# Nanobody mutations at a bacterial VOC domain surface

An exposed loop proline marks this site on a bacterial VOC domain-containing protein, next to strands rich in aromatic residues.

Target: MREDGKIDYIEWPGGDLPATKAFYSAAFGWTFADYGPDYVAFEGQGTDGGFAKPQEGSSDRPLVILYAHDLEAMLDKVTAAGGVITAPIFSFPGGRRFHFTDPSGNELGVWSATGVE

Starting nanobody: QVQLVESGGGSVQAGGSLRLSCAASGSTLSDYVFGWFRQAPGKEREGVAALNGGSGGTYYADSVKGRFTVSLDNAKNTVYLQMNSLKPEDTALYYCAATEPSPFGGFYSGKYDYWGQGTQVTVSA

Structure prediction before any mutation:
């Protein structure tokens, strides 16, 4: 079960997905699920994650994604603690997410499955 | 454990409408993201629409926006695809699929764990 504030996923920019898969498989023994030509995913490497082909406006850095059951409440907590919201809550088929920068300038995401409990 | 059965396919003239149904069993709709995919002869399967059963959030491929609508009926444990203003290009085998919620926003067929057998939609000129 997912817990509030825990690291849940890391999304990496993936320029050349076949080469990226080959590298992590050869160097570290990772296995991948192909979700299509633009996304490959991995599980159980300390966390789950994926490599996404860049699109206009995509980050060129890994995005650490935390979890929250109540996304609105977590957004308020992040803001009160001094985080800066860089993308307000947005919806997508898998759930909802927002992005923020921490005091060191790192961008992170927080996501919710929406209606989960 | 999740089982999906599509129905409602058929033949229709261009400009017509059809409603596809996807009856789900072994699951609560609010726990899953449902996707509609289609595959025309000789082409790759493509995503058409998606519905998050928990949030009600939807997604539509550009080729169907404004013409297709996804919805659900919790009492019947069924997801629907209402297809209006049908074009010959919409002819395909339509699949219902389900996956768990996820932190990434993309609409990728490879993410979906459970699939129906498909229902044929044929749109004549």
């Amino acid at each position: 079960m997912r817990e509030d504030g825990k690291i849940d996923y890391i999304e990496w920019p993936g320029g050349d997905l076949p080469a990226t898969k080959a590298f992590y498989s050869a160097a570290f023994g990772w296995t991948f699920a192909d979700y299509g030509p633009d996304y490959v995913a991995f599980e159980g490497q300390g966390t789950d994650g994926g490599f996404a082909k860049p699109q206009e406006g995509s980050s060129d850095r890994p995005l650490v994604i935390l979890y929250a059951h109540d996304l609105e409440a977590m957004l308020d907590k992040v803001t009160a603690a001094g985080g800066v919201i860089t993308a307000p809550i947005f919806s997508f088929p898998g759930g909802r997410r927002f992005h923020f920068t921490d005091p060191s300038g790192n961008e992170l995401g927080v996501w919710s499955a929406t209606g989960v409990e | 454990q999740v089982q999906l059965v599509e129905s409602g396919g058929g033949s229709v003239q261009a400009g017509g409408s059809l409603r596809l149904s996807c009856a789900a069993s072994g699951s609560t709709l609010s726990d899953y993201v449902f996707g509609w995919f289609r595959q025309a002869p000789g082409k790759e399967r493509e995503g058409v629409a998606a519905l998050n059963g928990g949030s009600g959030g939807t997604y539509y491929a550009d080729s169907v926006k404004g013409r297709f609508t996804v919805s659900l009926d919790n009492a019947k444990n069924t997801v629907y695809l209402q297809m209006n203003s049908l074009k010959p290009e919409d002819t395909a085998l339509y699949y219902c699929a389900a996956t768990e919620p996820s932190p990434f926003g993309g609409f990728y067929s490879g993410k979906y764990d459970y699939w129906g057998q498909g229902t044929q939609v044929t749109v004549s000129a």

All structures and effects on binding come from calculation, with no experimental measurement. Numbering is sequential along each chain and follows no antibody scheme. Each candidate is built on and compared with the template, the best design so far.

## 1. F104V

Binder F104, in CDR3, lies against target Y9, Y35 and Y39. Swap in F104V and the nanobody ends up a stronger predicted binder, becoming the template. Valine reaches all three tyrosines, so a compact side chain may fit them more comfortably.

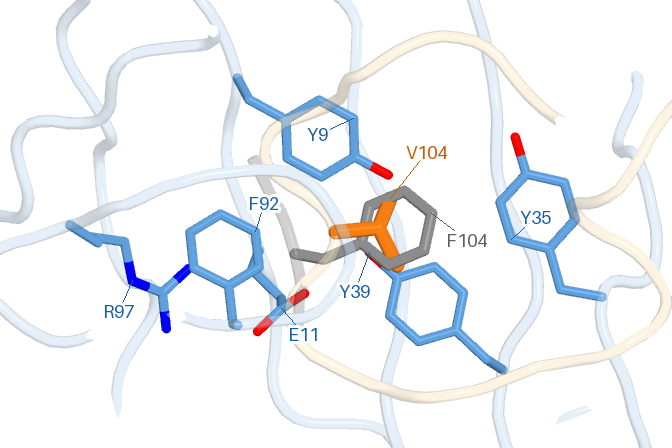
F104V near target Y9, Y35 and Y39, with the old side chain gray, the new one orange and target residues blue. The close-ups each come from a single predicted structure, whose polar contacts are dashed; some don't hold up in repeat predictions, and the text doesn't count them.

## 2. G54E/Y59A/P103L

In CDR2, G54 grazes target G115 and Y59 rests on target P93. CDR3's P103 meets target Y9, I65 and W111, and its backbone hydrogen-bonds to target R97. The predicted binding call is a large loss. No reliable pose emerges, leaving the individual contributions unresolved.

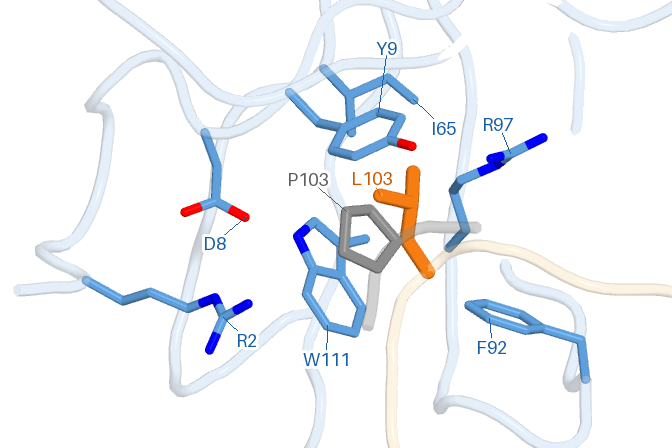
P103L near target Y9, I65, R97 and W111.

## 3. S102Y/Y108I

In CDR3, S102 forms a backbone hydrogen bond with target G94, and Y108 contacts target Y35 and Y39. Versus the template, this variant is predicted to be much the weaker binder. Y102 only skims the target, I108 misses target Y39, and binder G110 loses its backbone bond to target Y35. Either mutation could displace the loop.

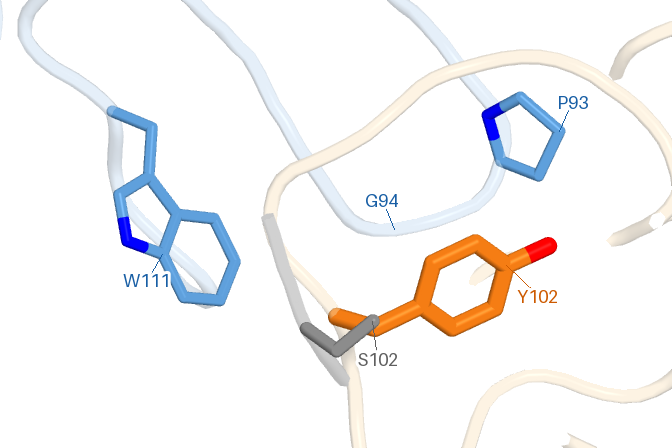
S102Y near target P93, G94 and W111.

## 4. G106I/Y108I/K111R

Binder G106 brushes target P93, Y108 spans target Y35 and Y39, and K111 leans on target Y35. With these mutations, the modelled nanobody binds far more loosely. Its placement is too uncertain to interpret, although Y108I is shared with candidate 3.

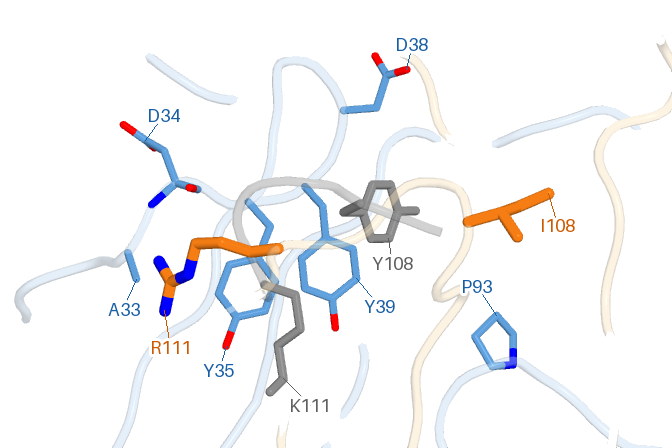
Y108I/K111R laid onto the earlier design's pose, near target Y35 and Y39.

## 5. N52S/P103D

CDR2's N52 hydrogen-bonds to the backbone of target G94, while P103 sits against target Y9, I65 and W111. Swap in both mutations and predicted binding weakens. D103 forms a salt bridge with target R97, but the bonds from binder positions 52 and 102 to target G94 disappear. The charge pair apparently cannot compensate.

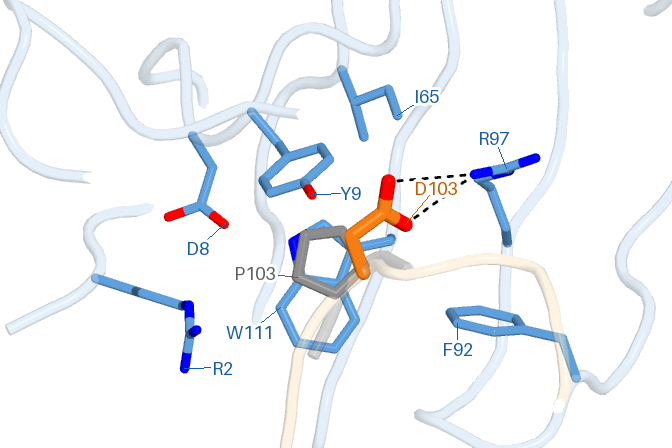
P103D near target Y9, I65, R97 and W111.

## 6. K111L

Binder K111 rests on target Y35. The computed call for K111L is essentially no change, and the template stays. Leucine keeps the contact, suggesting that the ring needs a hydrocarbon neighbor more than a positive charge.

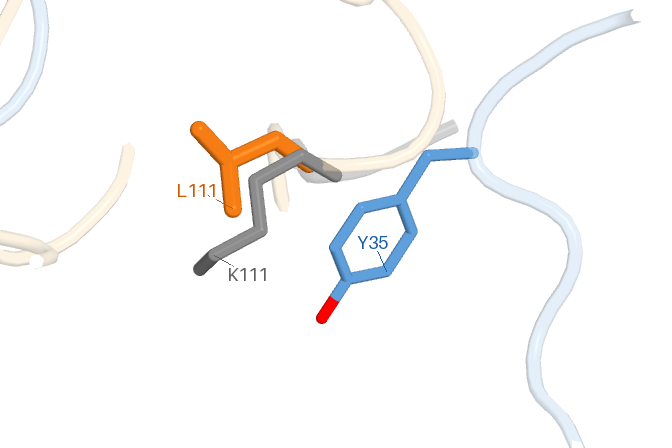
K111L beside target Y35.

## 7. V33F/P103A/G110L

CDR1's V33 touches target P93 and G94, P103 occupies the patch around target W111, and G110 bonds to the backbone of target Y35. This variant is probably a far weaker binder than the template. The model finds no dependable pose, so the cause remains open.

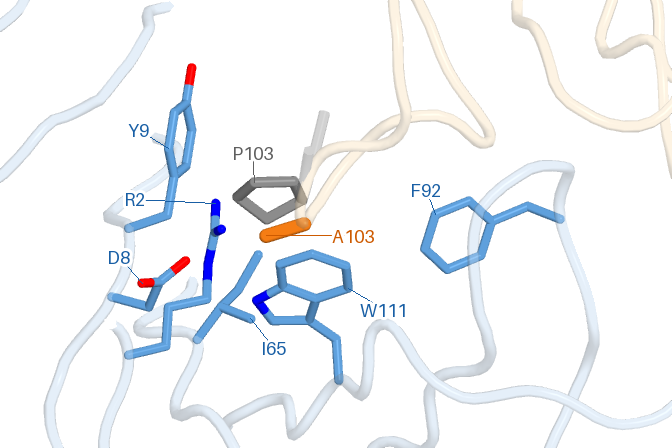
P103A near target Y9, I65 and W111.

## 8. G54R

Binder G54 makes only glancing contact with target G115. Once G54R is introduced, the nanobody is expected to bind about as before, and the template is unchanged. Arginine reaches target T114 and forms a salt bridge with target E117, contacts that may be too exposed to add much.

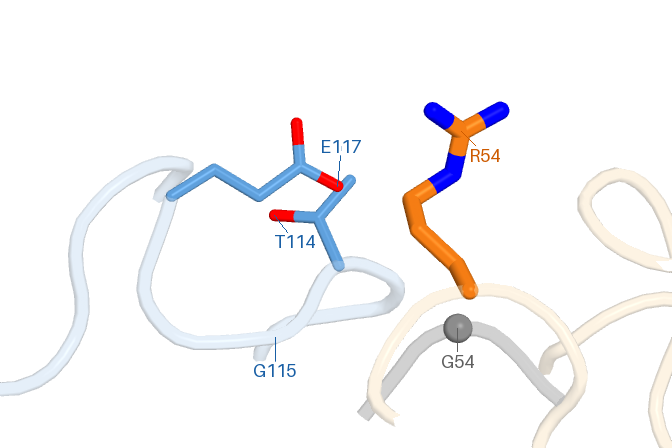
G54R near target T114, G115 and E117.

## 9. Y108R

Binder Y108 lies against target Y35 and Y39. Swap in Y108R and the result is a much weaker predicted binder. Arginine barely reaches those rings or target D38, and binder G110 again loses its backbone bond. As with isoleucine, this suggests that the aromatic ring holds this stretch of CDR3 in place.

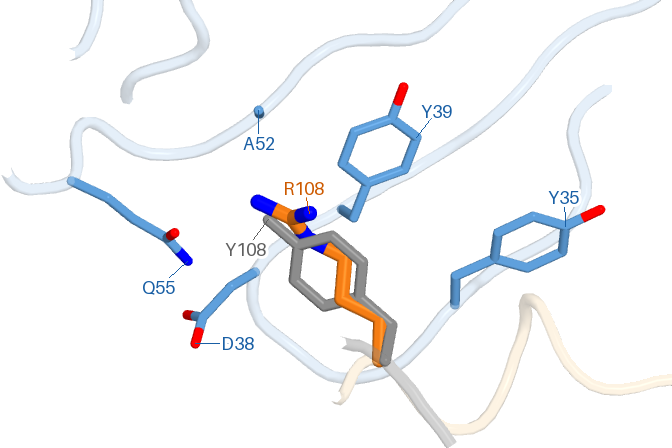
Y108R near target Y35, D38 and Y39.

## 10. P103L

Binder P103 contacts target Y9, I65, W111 and R97. The predicted call for P103L alone is a large loss. No reliable pose remains, so this mutation could suffice to explain candidate 2. Since alanine and aspartate also appear only in weaker candidates, proline's rigid ring probably both fits the patch and shapes the loop.

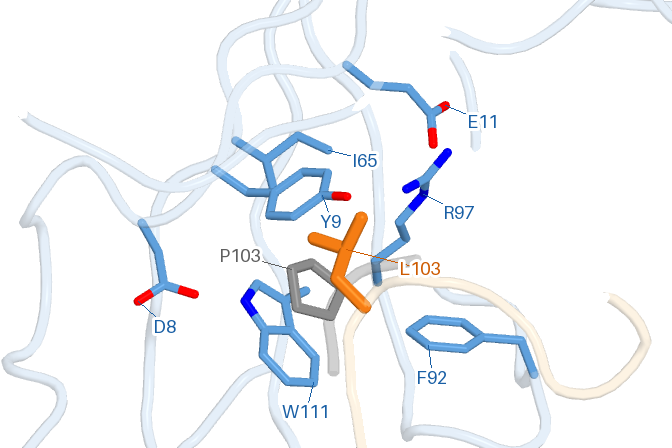
P103L near target Y9, I65, R97 and W111.

## 11. S102N/Y112F

S102 bonds through its backbone to target G94, and CDR3's Y112 just brushes target P93. This variant is probably the stronger binder and becomes the template. N102 keeps the bond, F112 has no steady target contact, and binder G105 gains a backbone bond to target E11. Several packing contacts vanish, so the interface does not readily explain the gain.

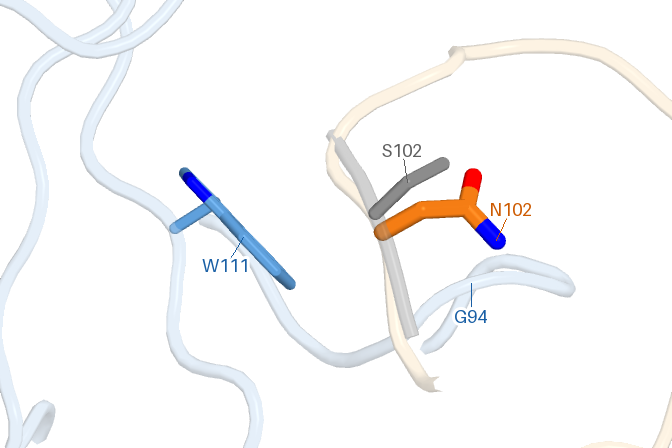
S102N near target G94 and W111.

## 12. G54F/N102T

Binder G54 now skims target V116, and N102 holds the backbone bond to target G94. With both mutations, the modelled nanobody binds more loosely. F54 reaches target T114, and T102 keeps the bond while adding packing. These contacts leave the loss unexplained.

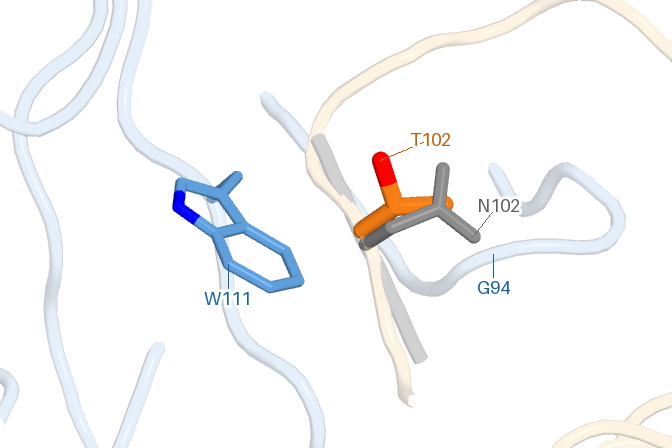
N102T near target G94 and W111.

## 13. G54M/G110H

Binder G54 hardly touches the target, whereas G110 pairs its backbone with target Y35. Swap in G54M/G110H and predicted binding falls. M54 meets target T114, and H110 packs against target Y35 without the hydrogen bond. A side chain at 110 may obstruct the close backbone approach, though this mutation is not isolated.

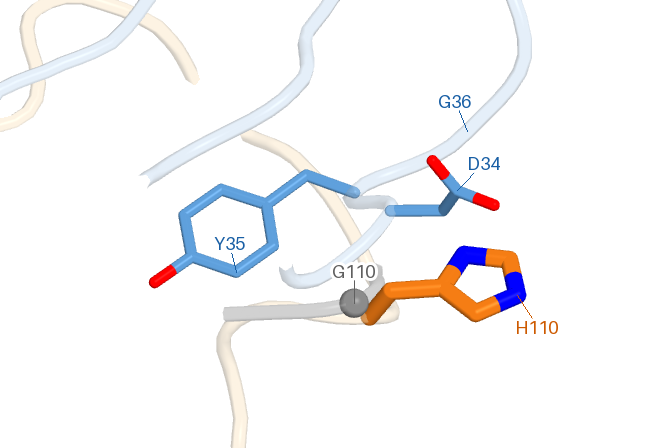
G110H near target D34, Y35 and G36.

## 14. N102R/K111L

Binder N102 bonds to target G94, and K111 contacts target Y35. The computed call is a loss. Both interactions persist, but binder G105's bond to target E11 disappears. K111L was neutral alone, making arginine the likelier cause, perhaps through its length or charge.

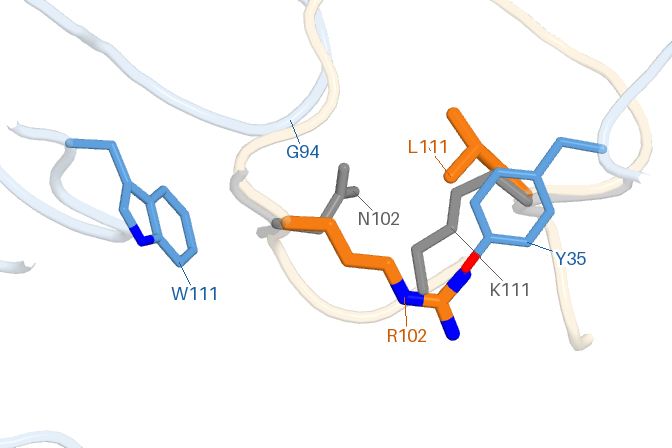
N102R/K111L near target Y35, G94 and W111.

## 15. V104L

In this template, V104 touches target Y35 and Y39. The V104L variant is probably the weaker binder. Leucine adds contact with target Y9, yet, like phenylalanine, it may be bulkier than this space comfortably allows.

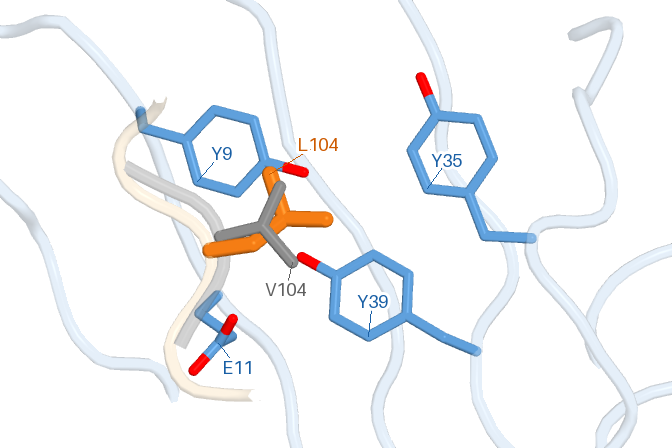
V104L near target Y9, Y35 and Y39.

## 16. G105A/K111L/F112W

Binder G105 bonds to target E11, K111 rests on target Y35, and F112 lacks a steady partner. With these mutations, the nanobody is predicted to bind far more tightly and becomes the template. A105 trades the bond for packing on target F90 and F92, L111 retains target Y35, and W112 reaches target P93. The added nonpolar contact at 105 and 112 plausibly explains the gain, but neither is tested alone.

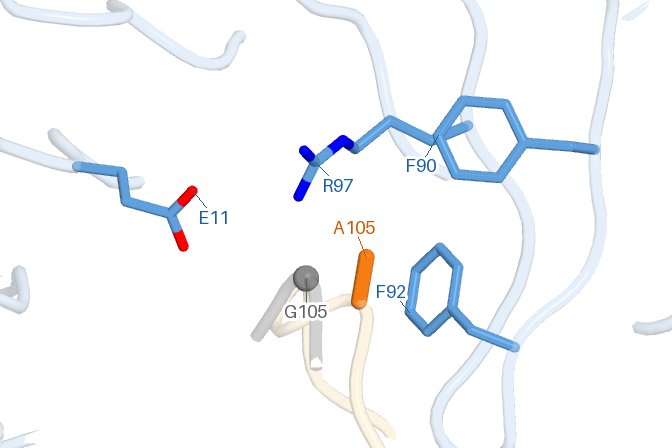
G105A near target E11, F90, F92 and R97.

## 17. S55T/Y59F/P101A

CDR2's S55 grazes target G115, Y59 covers target S91, F92 and P93, and CDR3's P101 contacts target W111 and A113. Swap in all three and the nanobody ends up a weaker predicted binder. T55 reaches target T114, F59 and A101 keep their partners, and binder N52's backbone partner shifts from target A113 to P93. Losing a hydroxyl or proline's rigidity may matter, but the contacts cannot settle this.

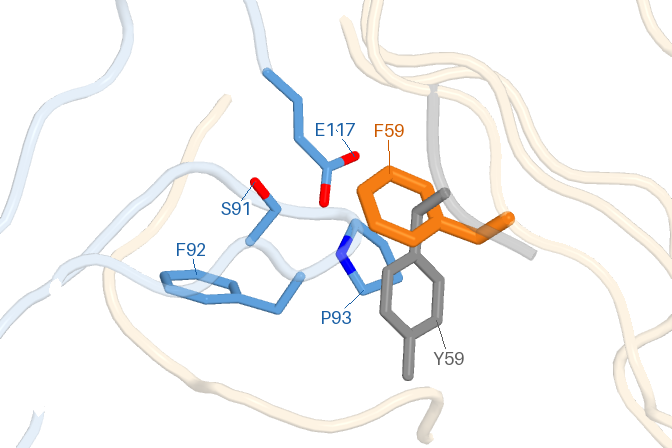
Y59F near target S91, F92 and P93.

## The final design and the target's preferences

Candidate 16 is the best overall, carrying S102N/F104V/G105A/K111L/Y112W. It has a confidently modelled interface and is predicted to bind far better than the starting nanobody.

Final sequence: QVQLVESGGGSVQAGGSLRLSCAASGSTLSDYVFGWFRQAPGKEREGVAALNGGSGGTYYADSVKGRFTVSLDNAKNTVYLQMNSLKPEDTALYYCAATEPNPVAGFYSGLWDYWGQGTQVTVSA

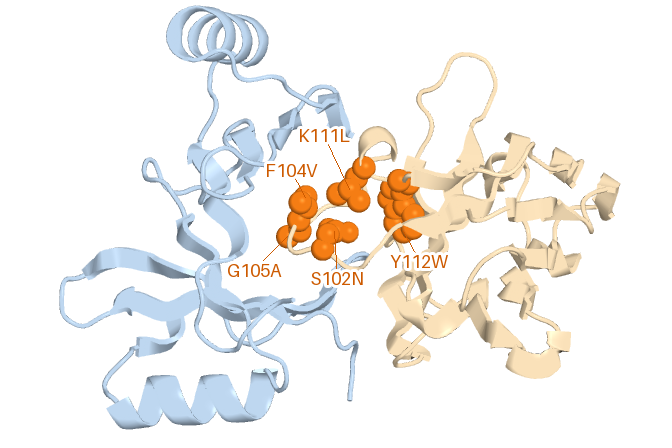
The final complex, with the target pale blue, the binder pale orange and side chains that differ from the start as orange spheres.

The predictions favor a CDR3 that sets nonpolar side chains against the target's rings while preserving backbone hydrogen bonds. The clearest preferences are binder P103 against target Y9 and W111, binder Y108 across target Y35 and Y39, and a compact valine at binder 104. Support from combined mutations extends to A105 against target F90 and F92, W112 joining Y59 around target P93, and N102 and G110 pairing with the backbones of target G94 and Y35. Binder 111 accepts lysine or leucine.

The predictions disfavor replacing binder P103 or Y108, enlarging V104 and, less certainly, placing bulky residues at binder 102 or 110. Larger side chains at binder 54 and added salt bridges bring no predicted gain in the candidates that carry them.